Designing a minibinder against small myristoylated protein-1

Target, small myristoylated protein-1 from Trypanosoma: MGCGYSVYSEKDDVIFKHTKAPAPGIRKVVKMFKKENGLLFRLELQGGEWAFYNDTDEYEFHVRYVFNGDSDIDALDDATLSEMDDGTVVVELIVYPRETAMFVKGDITGAQGRVEAQPVSERYKREKIKRKVLAKGG

Starting binder, a 76-residue minibinder: EEDDEDDPDGLYMAILDIDFQLDNGLPEAFSVMIRARSAAAAIRKVRRRLKRDLKEAGREEALETGNLELEVVRLN

Predicted structure:
């Protein structure tokens, strides 16, 4: 049975379809969507870090947040950070299917974000098939 | 309406899930994190900022169409 149970929520409303736990040390889980089980989840981790978990097989989620200039933010792993002319900080990330992607850590005083789903790219599908073949073929 | 940000307050997160209101059917969400002294103040600030973001994205109607769900999360 591949369905998840509610794991990490103050409201106990979260069920993951494809994992029991998308990351170690989850302190809080926030659903980004009301559809289905939530599709994409924002995770607050024990190191004061944010991550996103994509609990779908069909979408890439393109995440972009703009943080106030007085926030003190570091982008993590593959997230990209740029500073705009007015001192605000933009952090962007693509979250692929069944992936937990690290996002940011730091002191947040304000932010505005947008999350857009896109169908998985043909390049991503081909690379996933290649990885399956390599793993089987040794 | 003025922002009450001088209070010692919590950080609030709101998420506007607008995939139900859009013609293309792809999931899309807007999010705001703001400091506010109360949930009521947070909601007012969130709606103001969402309206601006939605206008820039060509999604102005999403705030007014009635299938809009707004989730505010107190993070303190």
């Amino acid at each position: 049975m591949g369905c998840g149970y509610s794991v990490y929520s103050e409201k106990d409303d979260v069920i993951f379809k494809h994992t029991k736990a998308p990351a170690p040390g989850i302190r809080k889980v926030v659903k980004m969507f009301k559809k289905e089980n939530g599709l994409l989840f924002r995770l607050e981790l024990q190191g004061g870090e944010w991550a996103f978990y994509n609990d779908t097989d069909e979408y890439e989620f393109h995440v972009r947040y703009v943080f106030n200039g007085d926030s003190d933010i570091d982008a993590l792993d593959d997230a990209t950070l740029s500073e705009m002319d007015d001192g605000t900080v933009v952090v962007e990330l693509i979250v692929y299917p069944r992936e937990t992607a690290m996002f940011v850590k730091g002191d947040i005083t304000g932010a505005q974000g947008r999350v857009e789903a896109q169908p998985v790219s043909e390049r991503y599908k081909r690379e996933k098939i290649k990885r399956k073949v390599l793993a089987k073929g040794g | 309406e003025e922002d009450d940000e001088d209070d010692p307050d919590g950080l609030y997160m709101a998420i506007l899930d607008i995939d139900f209101q859009l013609d293309n059917g792809l999931p899309e969400a807007f999010s705001v994190m703001i400091r506010a002294r109360s949930a009521a103040a947070a909601i007012r600030k969130v709606r103001r900022r969402l309206k601006r973001d939605l206008k820039e994205a060509g999604r102005e109607e999403a705030l007014e169409t009635g299938n809009l769900e707004l989730e505010v999360v107190r993070l303190n």

The site lay mainly on the target's strands. The binder's second strand paired with the target backbone at A111, G113, V115 and A117, while its side chains met target F33, L39, W50, Y59, Y65 and R114. Its first strand reached target M32, K35 and R42. All structures and binding effects described here were computed, and none was measured.

1. Under Y12W/R49Q/D53N/R74L, the predicted affinity moved upward from the start. On the binder's first helix, Q49 and N53 both made hydrogen bonds to target Q112, which the old residues had only touched. Neutral amides can both donate and accept such bonds, so they plausibly suited this glutamine. Binder L74 grazed the target and W12 made no lasting contact. No replacement could be credited alone, and all four were carried forward.

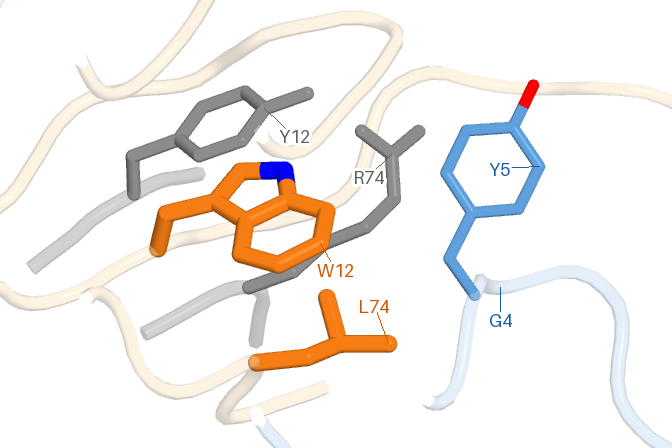
R74L and Y12W are shown with target G4 and Y5, with old side chains in gray, new ones in orange and target residues in blue. Here and below, any dashes link polar atoms that lie close in one sampled model; a bond that most other predictions lack is treated as absent in the text.

2. Once D19L/P27A/A57R/L74E was introduced, the modelled interaction weakened greatly. Binder P27, in the pairing strand, had nestled among target F33, L39, Y59 and A117. Alanine kept only F33 of these, and the binder shifted, its backbone at this position now bonding to target V115 instead of A117. Binder L19 gave up a salt bridge to target K35, and R57 put positive charge near target R114. Each could have contributed.

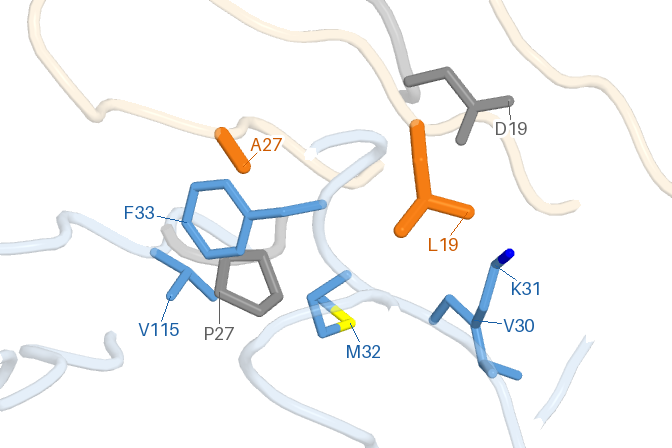
P27A and D19L are shown with target V30, M32, F33 and V115, the old binder laid onto the new pose.

3. Relative to the best design so far, P27Y/S38T was predicted to bind worse. Binder Y27 kept the proline's partners and added target K35, while loop position 38 stayed off the target. The contacts did not explain the decline, though compact, rigid proline may fit this spot better than either a smaller or a larger residue.

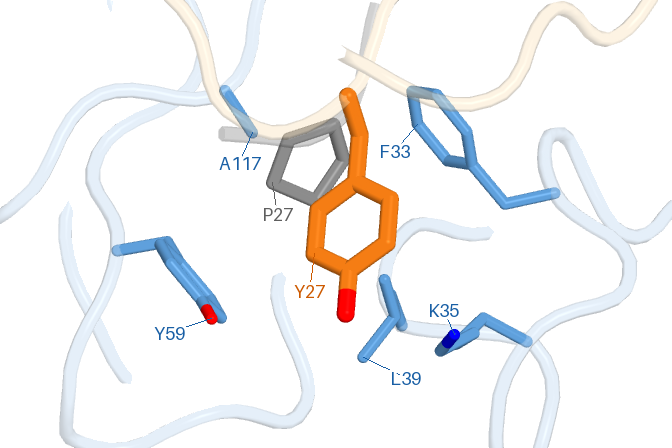
P27Y is shown with target F33, K35, L39, Y59 and A117.

4. The binder received L11I/D19L/A29M/A39L, and the predicted outcome was little change. Binder M29 extended the alanine's contact with target F33 to M32 and V115, and L19 exchanged its salt bridge for contact with F33. However, the binder moved, I11 lost target I108, and several first-strand contacts disappeared. Gains and losses may have cancelled, and the candidate was not kept.

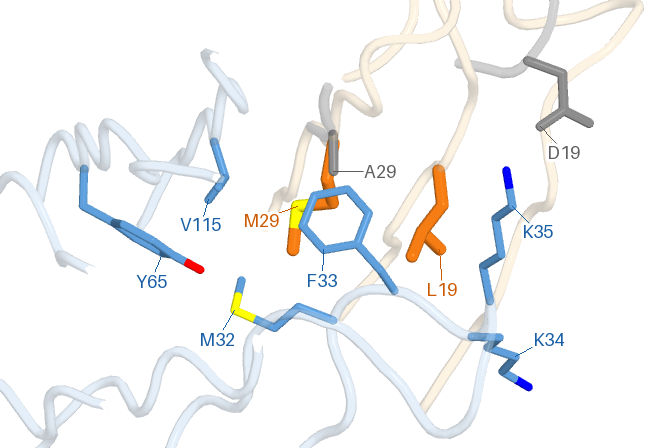
A29M and D19L are shown with target M32, F33, K35 and V115.

5. Under D6E/A29V/R35H/L75M, the computed affinity moved downward. Binder V29 reached the same hydrophobic target residues as methionine had, H35 rested against target T109, and the backbone of M75 bonded to target K28. Binder E6 stayed clear. These added contacts did not account for the decline, and extra bulk at position 29 had again brought no net benefit.

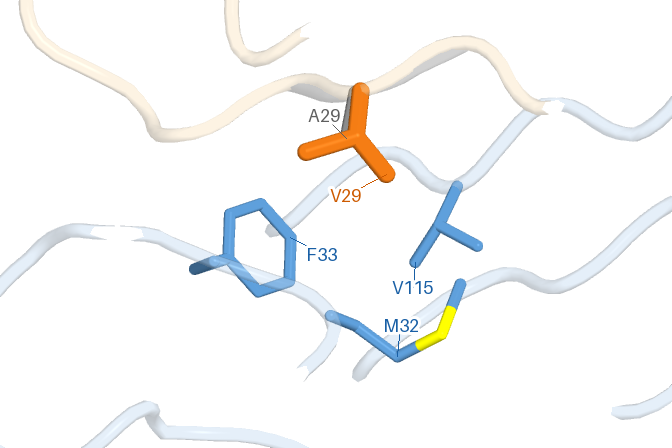
A29V is shown with target M32, F33 and V115.

6. Once L26Y/E28V was introduced, the predicted interaction weakened. Binder Y26 lay against target P119 as leucine had. Binder V28 still touched target R114 and E116 but could not form the glutamate's salt bridge to R114, and the bond from binder Q49 to target Q112 also vanished. The salt bridge may have been worth more than relief from repulsion by target E116.

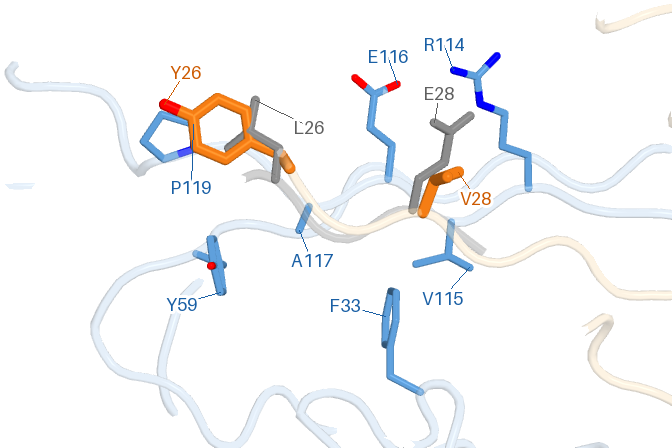
E28V and L26Y are shown with target R114, E116 and P119.

7. Compared with the best design so far, L22V/R59Q/L75M/N76D was expected to bind far worse. Binder Q59 removed a positive charge near target R114, and M75 gained target K28 and R42, both seemingly helpful changes. Binder V22 made no contact and D76 only brushed target K28. Binder N53 lost its bond to target Q112, but the contacts left the size of the drop unexplained.

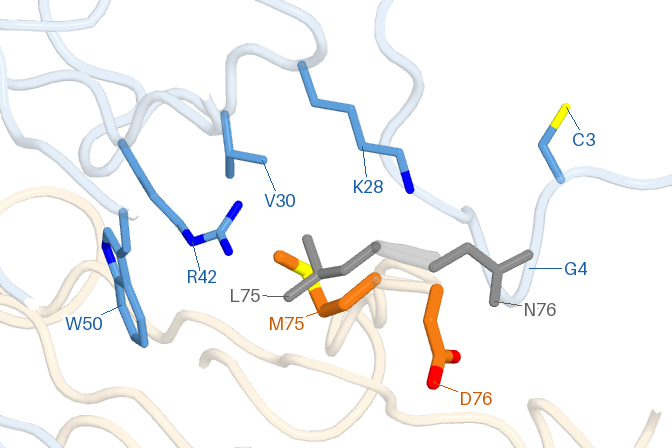
L75M and N76D are shown with target K28, V30, R42 and W50.

8. The next change was D9N/E69S, and predicted binding improved. Binder N9, in a loop, made no contact, and S69, in the third strand, only skimmed target Y8. The binder settled differently, bringing its M13 against target W50 and Y65 and its S31 against Y65. Removing two negative charges may have helped indirectly, through this repositioning. This candidate became the best design so far.

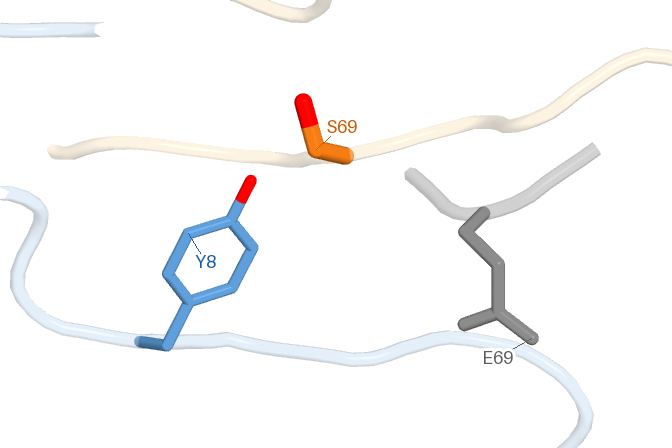
E69S is shown with target Y8, the old binder laid onto the new pose.

9. Under F30Q/N53F/N67D/L74R, the modelled affinity fell steeply. Binder F53 could not hydrogen-bond to target Q112, and binder Q49 lost its bond there too. Binder Q30 still touched target R114, but without an aromatic ring to lay against the arginine. Binder R74 lost the backbone bonds that L74 had by then formed to target R27 and E44, bonding to K28 instead, and D67 was peripheral. Disruption around Q112 was one plausible cause among several.

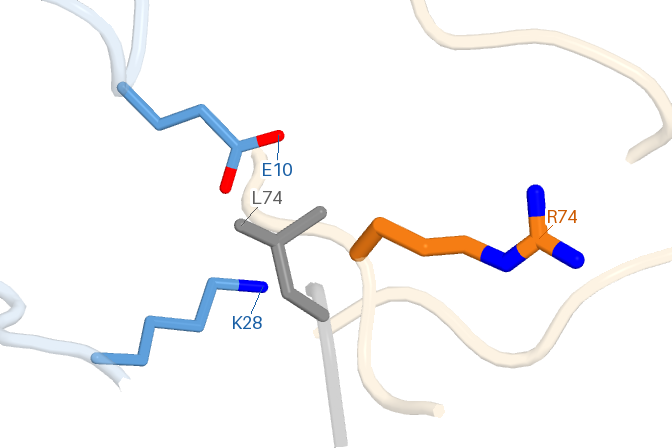
L74R is shown with target E10 and K28, the old binder laid onto the new pose.

10. Once D19F/F20E was introduced, the predicted interaction persisted largely unaltered. In the binder's first strand, F19 lay against target K35 and L39, while E20 kept contact with K35 but lost K34. The aromatic ring and the acid had effectively traded places, which this edge of the site seemed to tolerate. Neither replacement was retained.

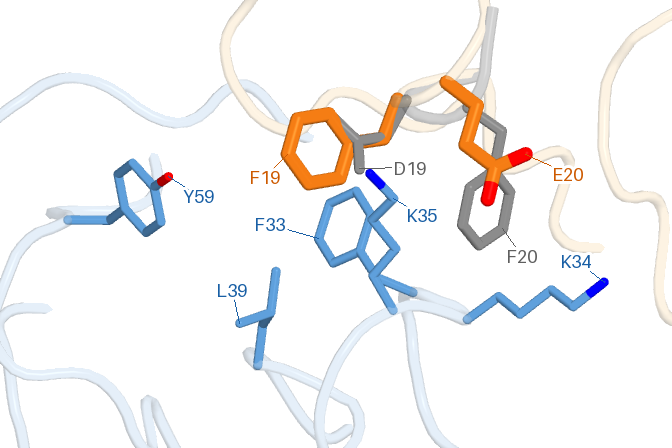
D19F and F20E are shown with target K34, K35 and L39.

11. Relative to the best design so far, I43T/L75V was predicted to bind worse. Binder I43, on the first helix, had touched target Y5, and L75, near the C-terminus, had lain against target E44, G48 and W50. Both smaller replacements lost their contacts, and binder M13 left W50. Reduced hydrophobic coverage probably contributed.

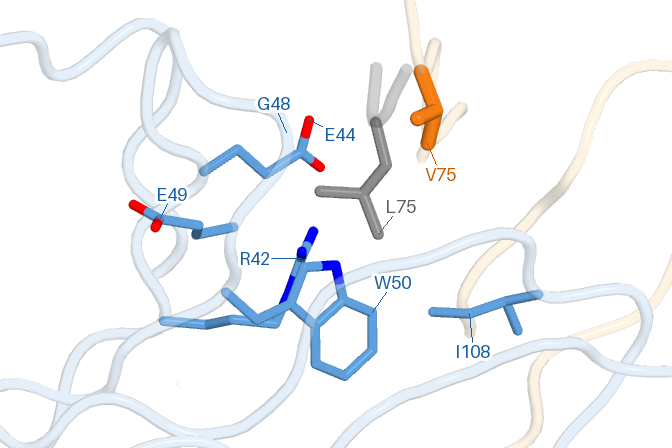
L75V is shown with target E44, G48 and W50.

12. The binder received D19Q/F20E/A39W/Q49R, and the predicted outcome was a large decline. The complex could not be modelled reliably, so the new contacts were unknown. Binder R49 removed an amide that had bonded to target Q112, and W39 put a bulky ring into the first helix. F20E had been tolerated beside F19, making it a less likely sole cause.

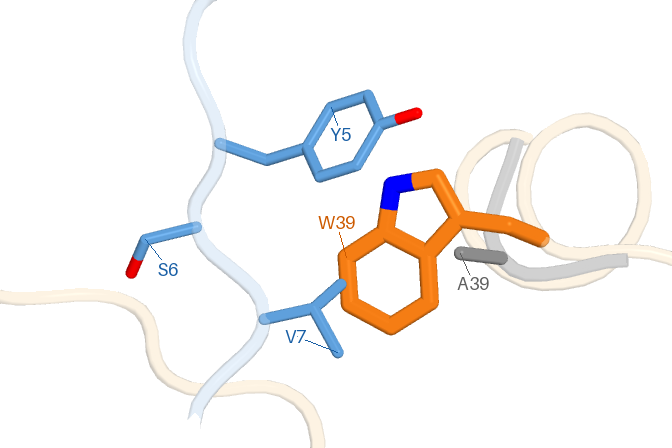
A39W is shown with target Y5, S6 and V7, the variant laid onto the earlier design's pose.

13. Under F20D/R35N/I43M/N76S, the computed affinity hardly moved, and the candidate was set aside. Binder D20 lost target K34 and K35, M43 lost target Y5, and S76 made no contact. Binder N35 bonded to the target backbone at T109, where arginine had used I108. The contacts at binder positions 20 and 43 thus appeared dispensable, at least in this combination.

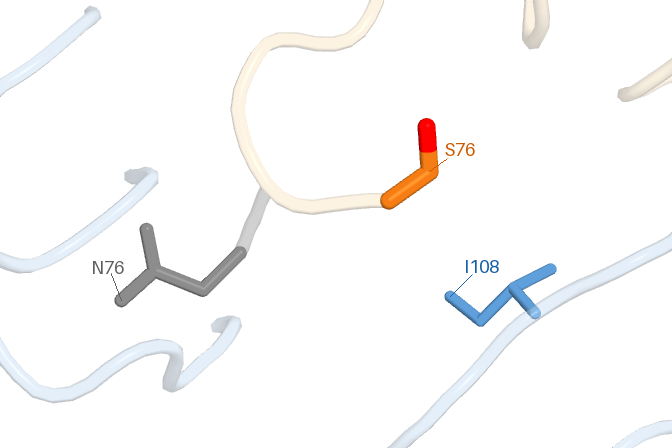
N76S is shown with target I108, the old binder laid onto the new pose.

14. Once D17E/E71L was introduced, the predicted interaction weakened sharply, and no trustworthy arrangement of the complex emerged. Binder D17 had touched target F33 and bonded to the backbone of K34. Binder E71, in the third strand, had formed a salt bridge with target K28, which leucine cannot do. This candidate alone could not separate the two effects.

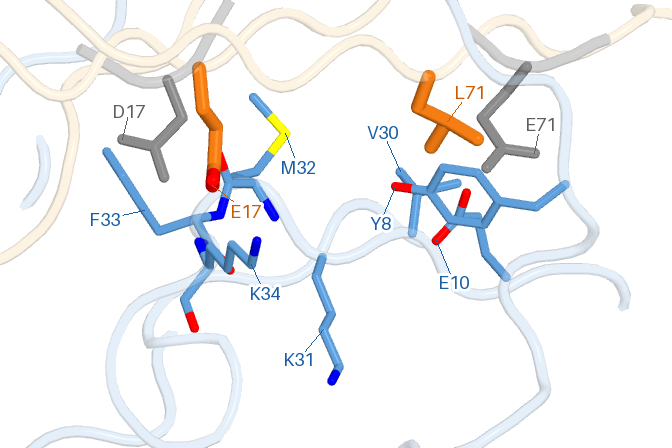
E71L and D17E are shown with target E10, V30, F33 and K34, the variant laid onto the earlier design's pose.

15. Compared with the best design so far, L70F/L74Y was expected to bind about the same. Binder F70 touched target Y5 and paired with the backbone at G4 and S6, while the backbone of Y74 bonded to target K28. Meanwhile, binder M13 left target W50 and Y65, and binder E71 lost its salt bridge. The new contacts may have offset these losses, but neither replacement was kept.

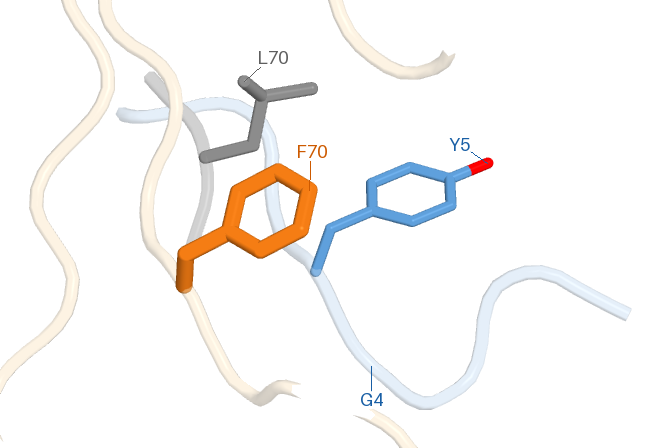
L70F is shown with target G4 and Y5, the old binder laid onto the new pose.

16. The next change was E71W/N76L, and predicted binding declined. Binder W71 spread across target Y8, M32, F33 and K34 but gave up the salt bridge to K28, and L76 made no contact. Binder N53 also lost its bond to target Q112. Together with candidate 14, this suggested that position 71 suited an acid better than a hydrophobic residue, though neither replacement was tested alone.

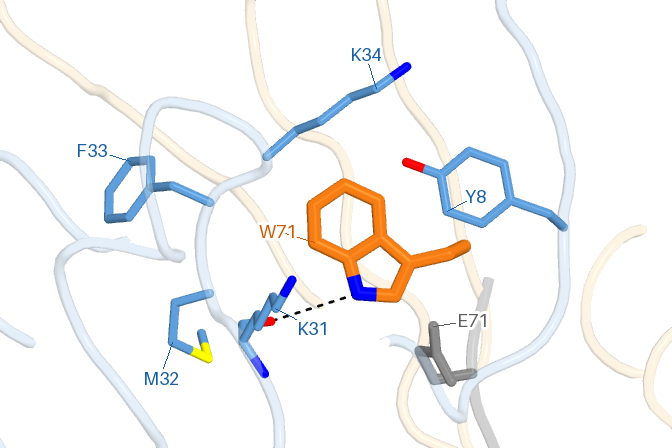
E71W is shown with target Y8, M32, F33 and K34, the old binder laid onto the new pose.

17. Under D17E/V73E, the predicted affinity moved upward. The binder shifted, and its longer E17 formed a salt bridge with target R42. Binder D19 took over the contacts with target F33 and the K34 backbone, and binder R35 paired with target D107. These gains apparently outweighed hydrophobic contacts lost by binder L11 and M13. Binder E73 made no contact, though it may have influenced the shift. Both replacements were carried forward, and the result pointed toward E71L as the problem in candidate 14.

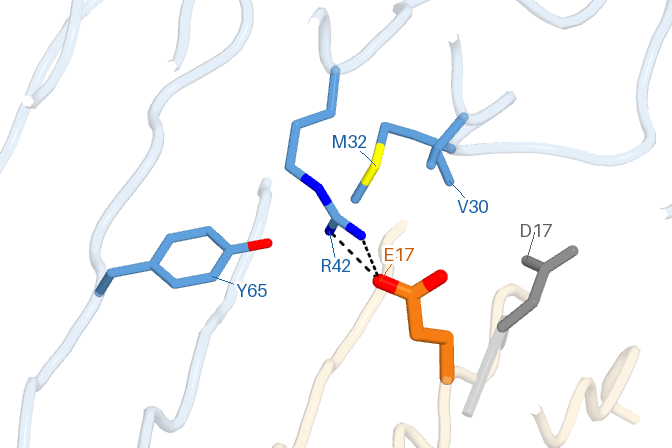
D17E is shown with target V30, M32, R42 and Y65, the old binder laid onto the new pose.

18. Once E17Q/L26D/S31Q/R35W was introduced, the modelled interaction weakened drastically, and the binder could not be placed with confidence. Binder Q17 and W35 removed the charges that had paired with target R42 and D107. Binder D26 put an acid where leucine had met target Y59 and P119, and Q31 enlarged a serine that had bonded to target Y65. Any of these could have been responsible.

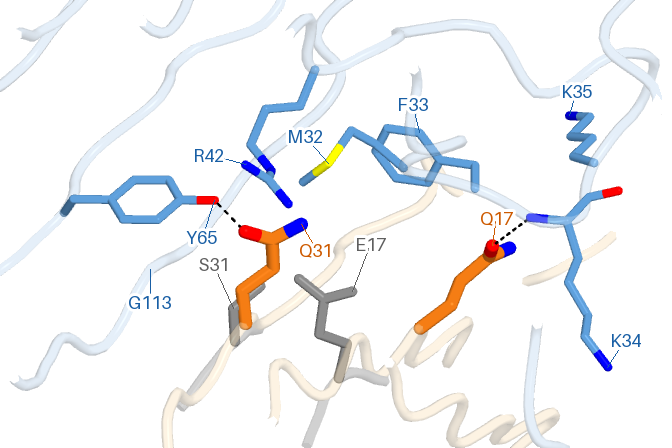
S31Q and E17Q are shown with target M32, R42, Y65 and G113, among others.

The best design overall was candidate 17, carrying D9N/Y12W/D17E/R49Q/D53N/E69S/V73E/R74L. It was predicted to bind far better than the start, with a confidently modelled interface.

Final binder: EEDDEDDPNGLWMAILEIDFQLDNGLPEAFSVMIRARSAAAAIRKVRRQLKRNLKEAGREEALETGNLSLEVELLN

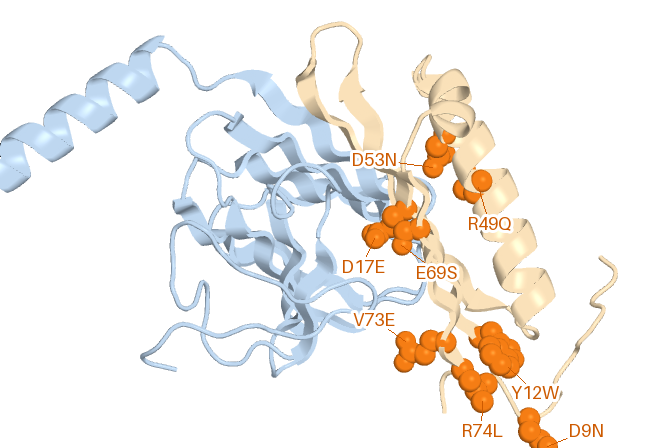
The whole final complex is shown with the target in pale blue, the binder in pale orange and side chains that differ from the start as orange spheres.

The predictions favored an intact strand pairing, with binder positions 27, 29, 31 and 33 bonded to the target backbone from A117 to A111. Along that strand they favored leucine at 26, proline at 27 against target F33, L39 and Y59, and an aromatic at 30 against target R114. Alanine sufficed at 29, while serine at 31 and methionine at 33, which met target Y65 and W50 respectively, remained from the start.

Around this core, the predictions favored matched polar partners: amides at binder 49 and 53 for target Q112, glutamates at binder 17, 28 and 71 for target R42, R114 and K28, and an aspartate at 19 for the target's K34 backbone. Arginine at binder 35 paired with target D107, although asparagine had been tolerated earlier. The changes to avoid were replacing P27, trading the amides or glutamates for hydrophobic residues, placing a charge at 74, and replacing L75. Added bulk often made more contacts without better predicted binding. Because every candidate combined replacements, these preferences remained inferences about individual positions.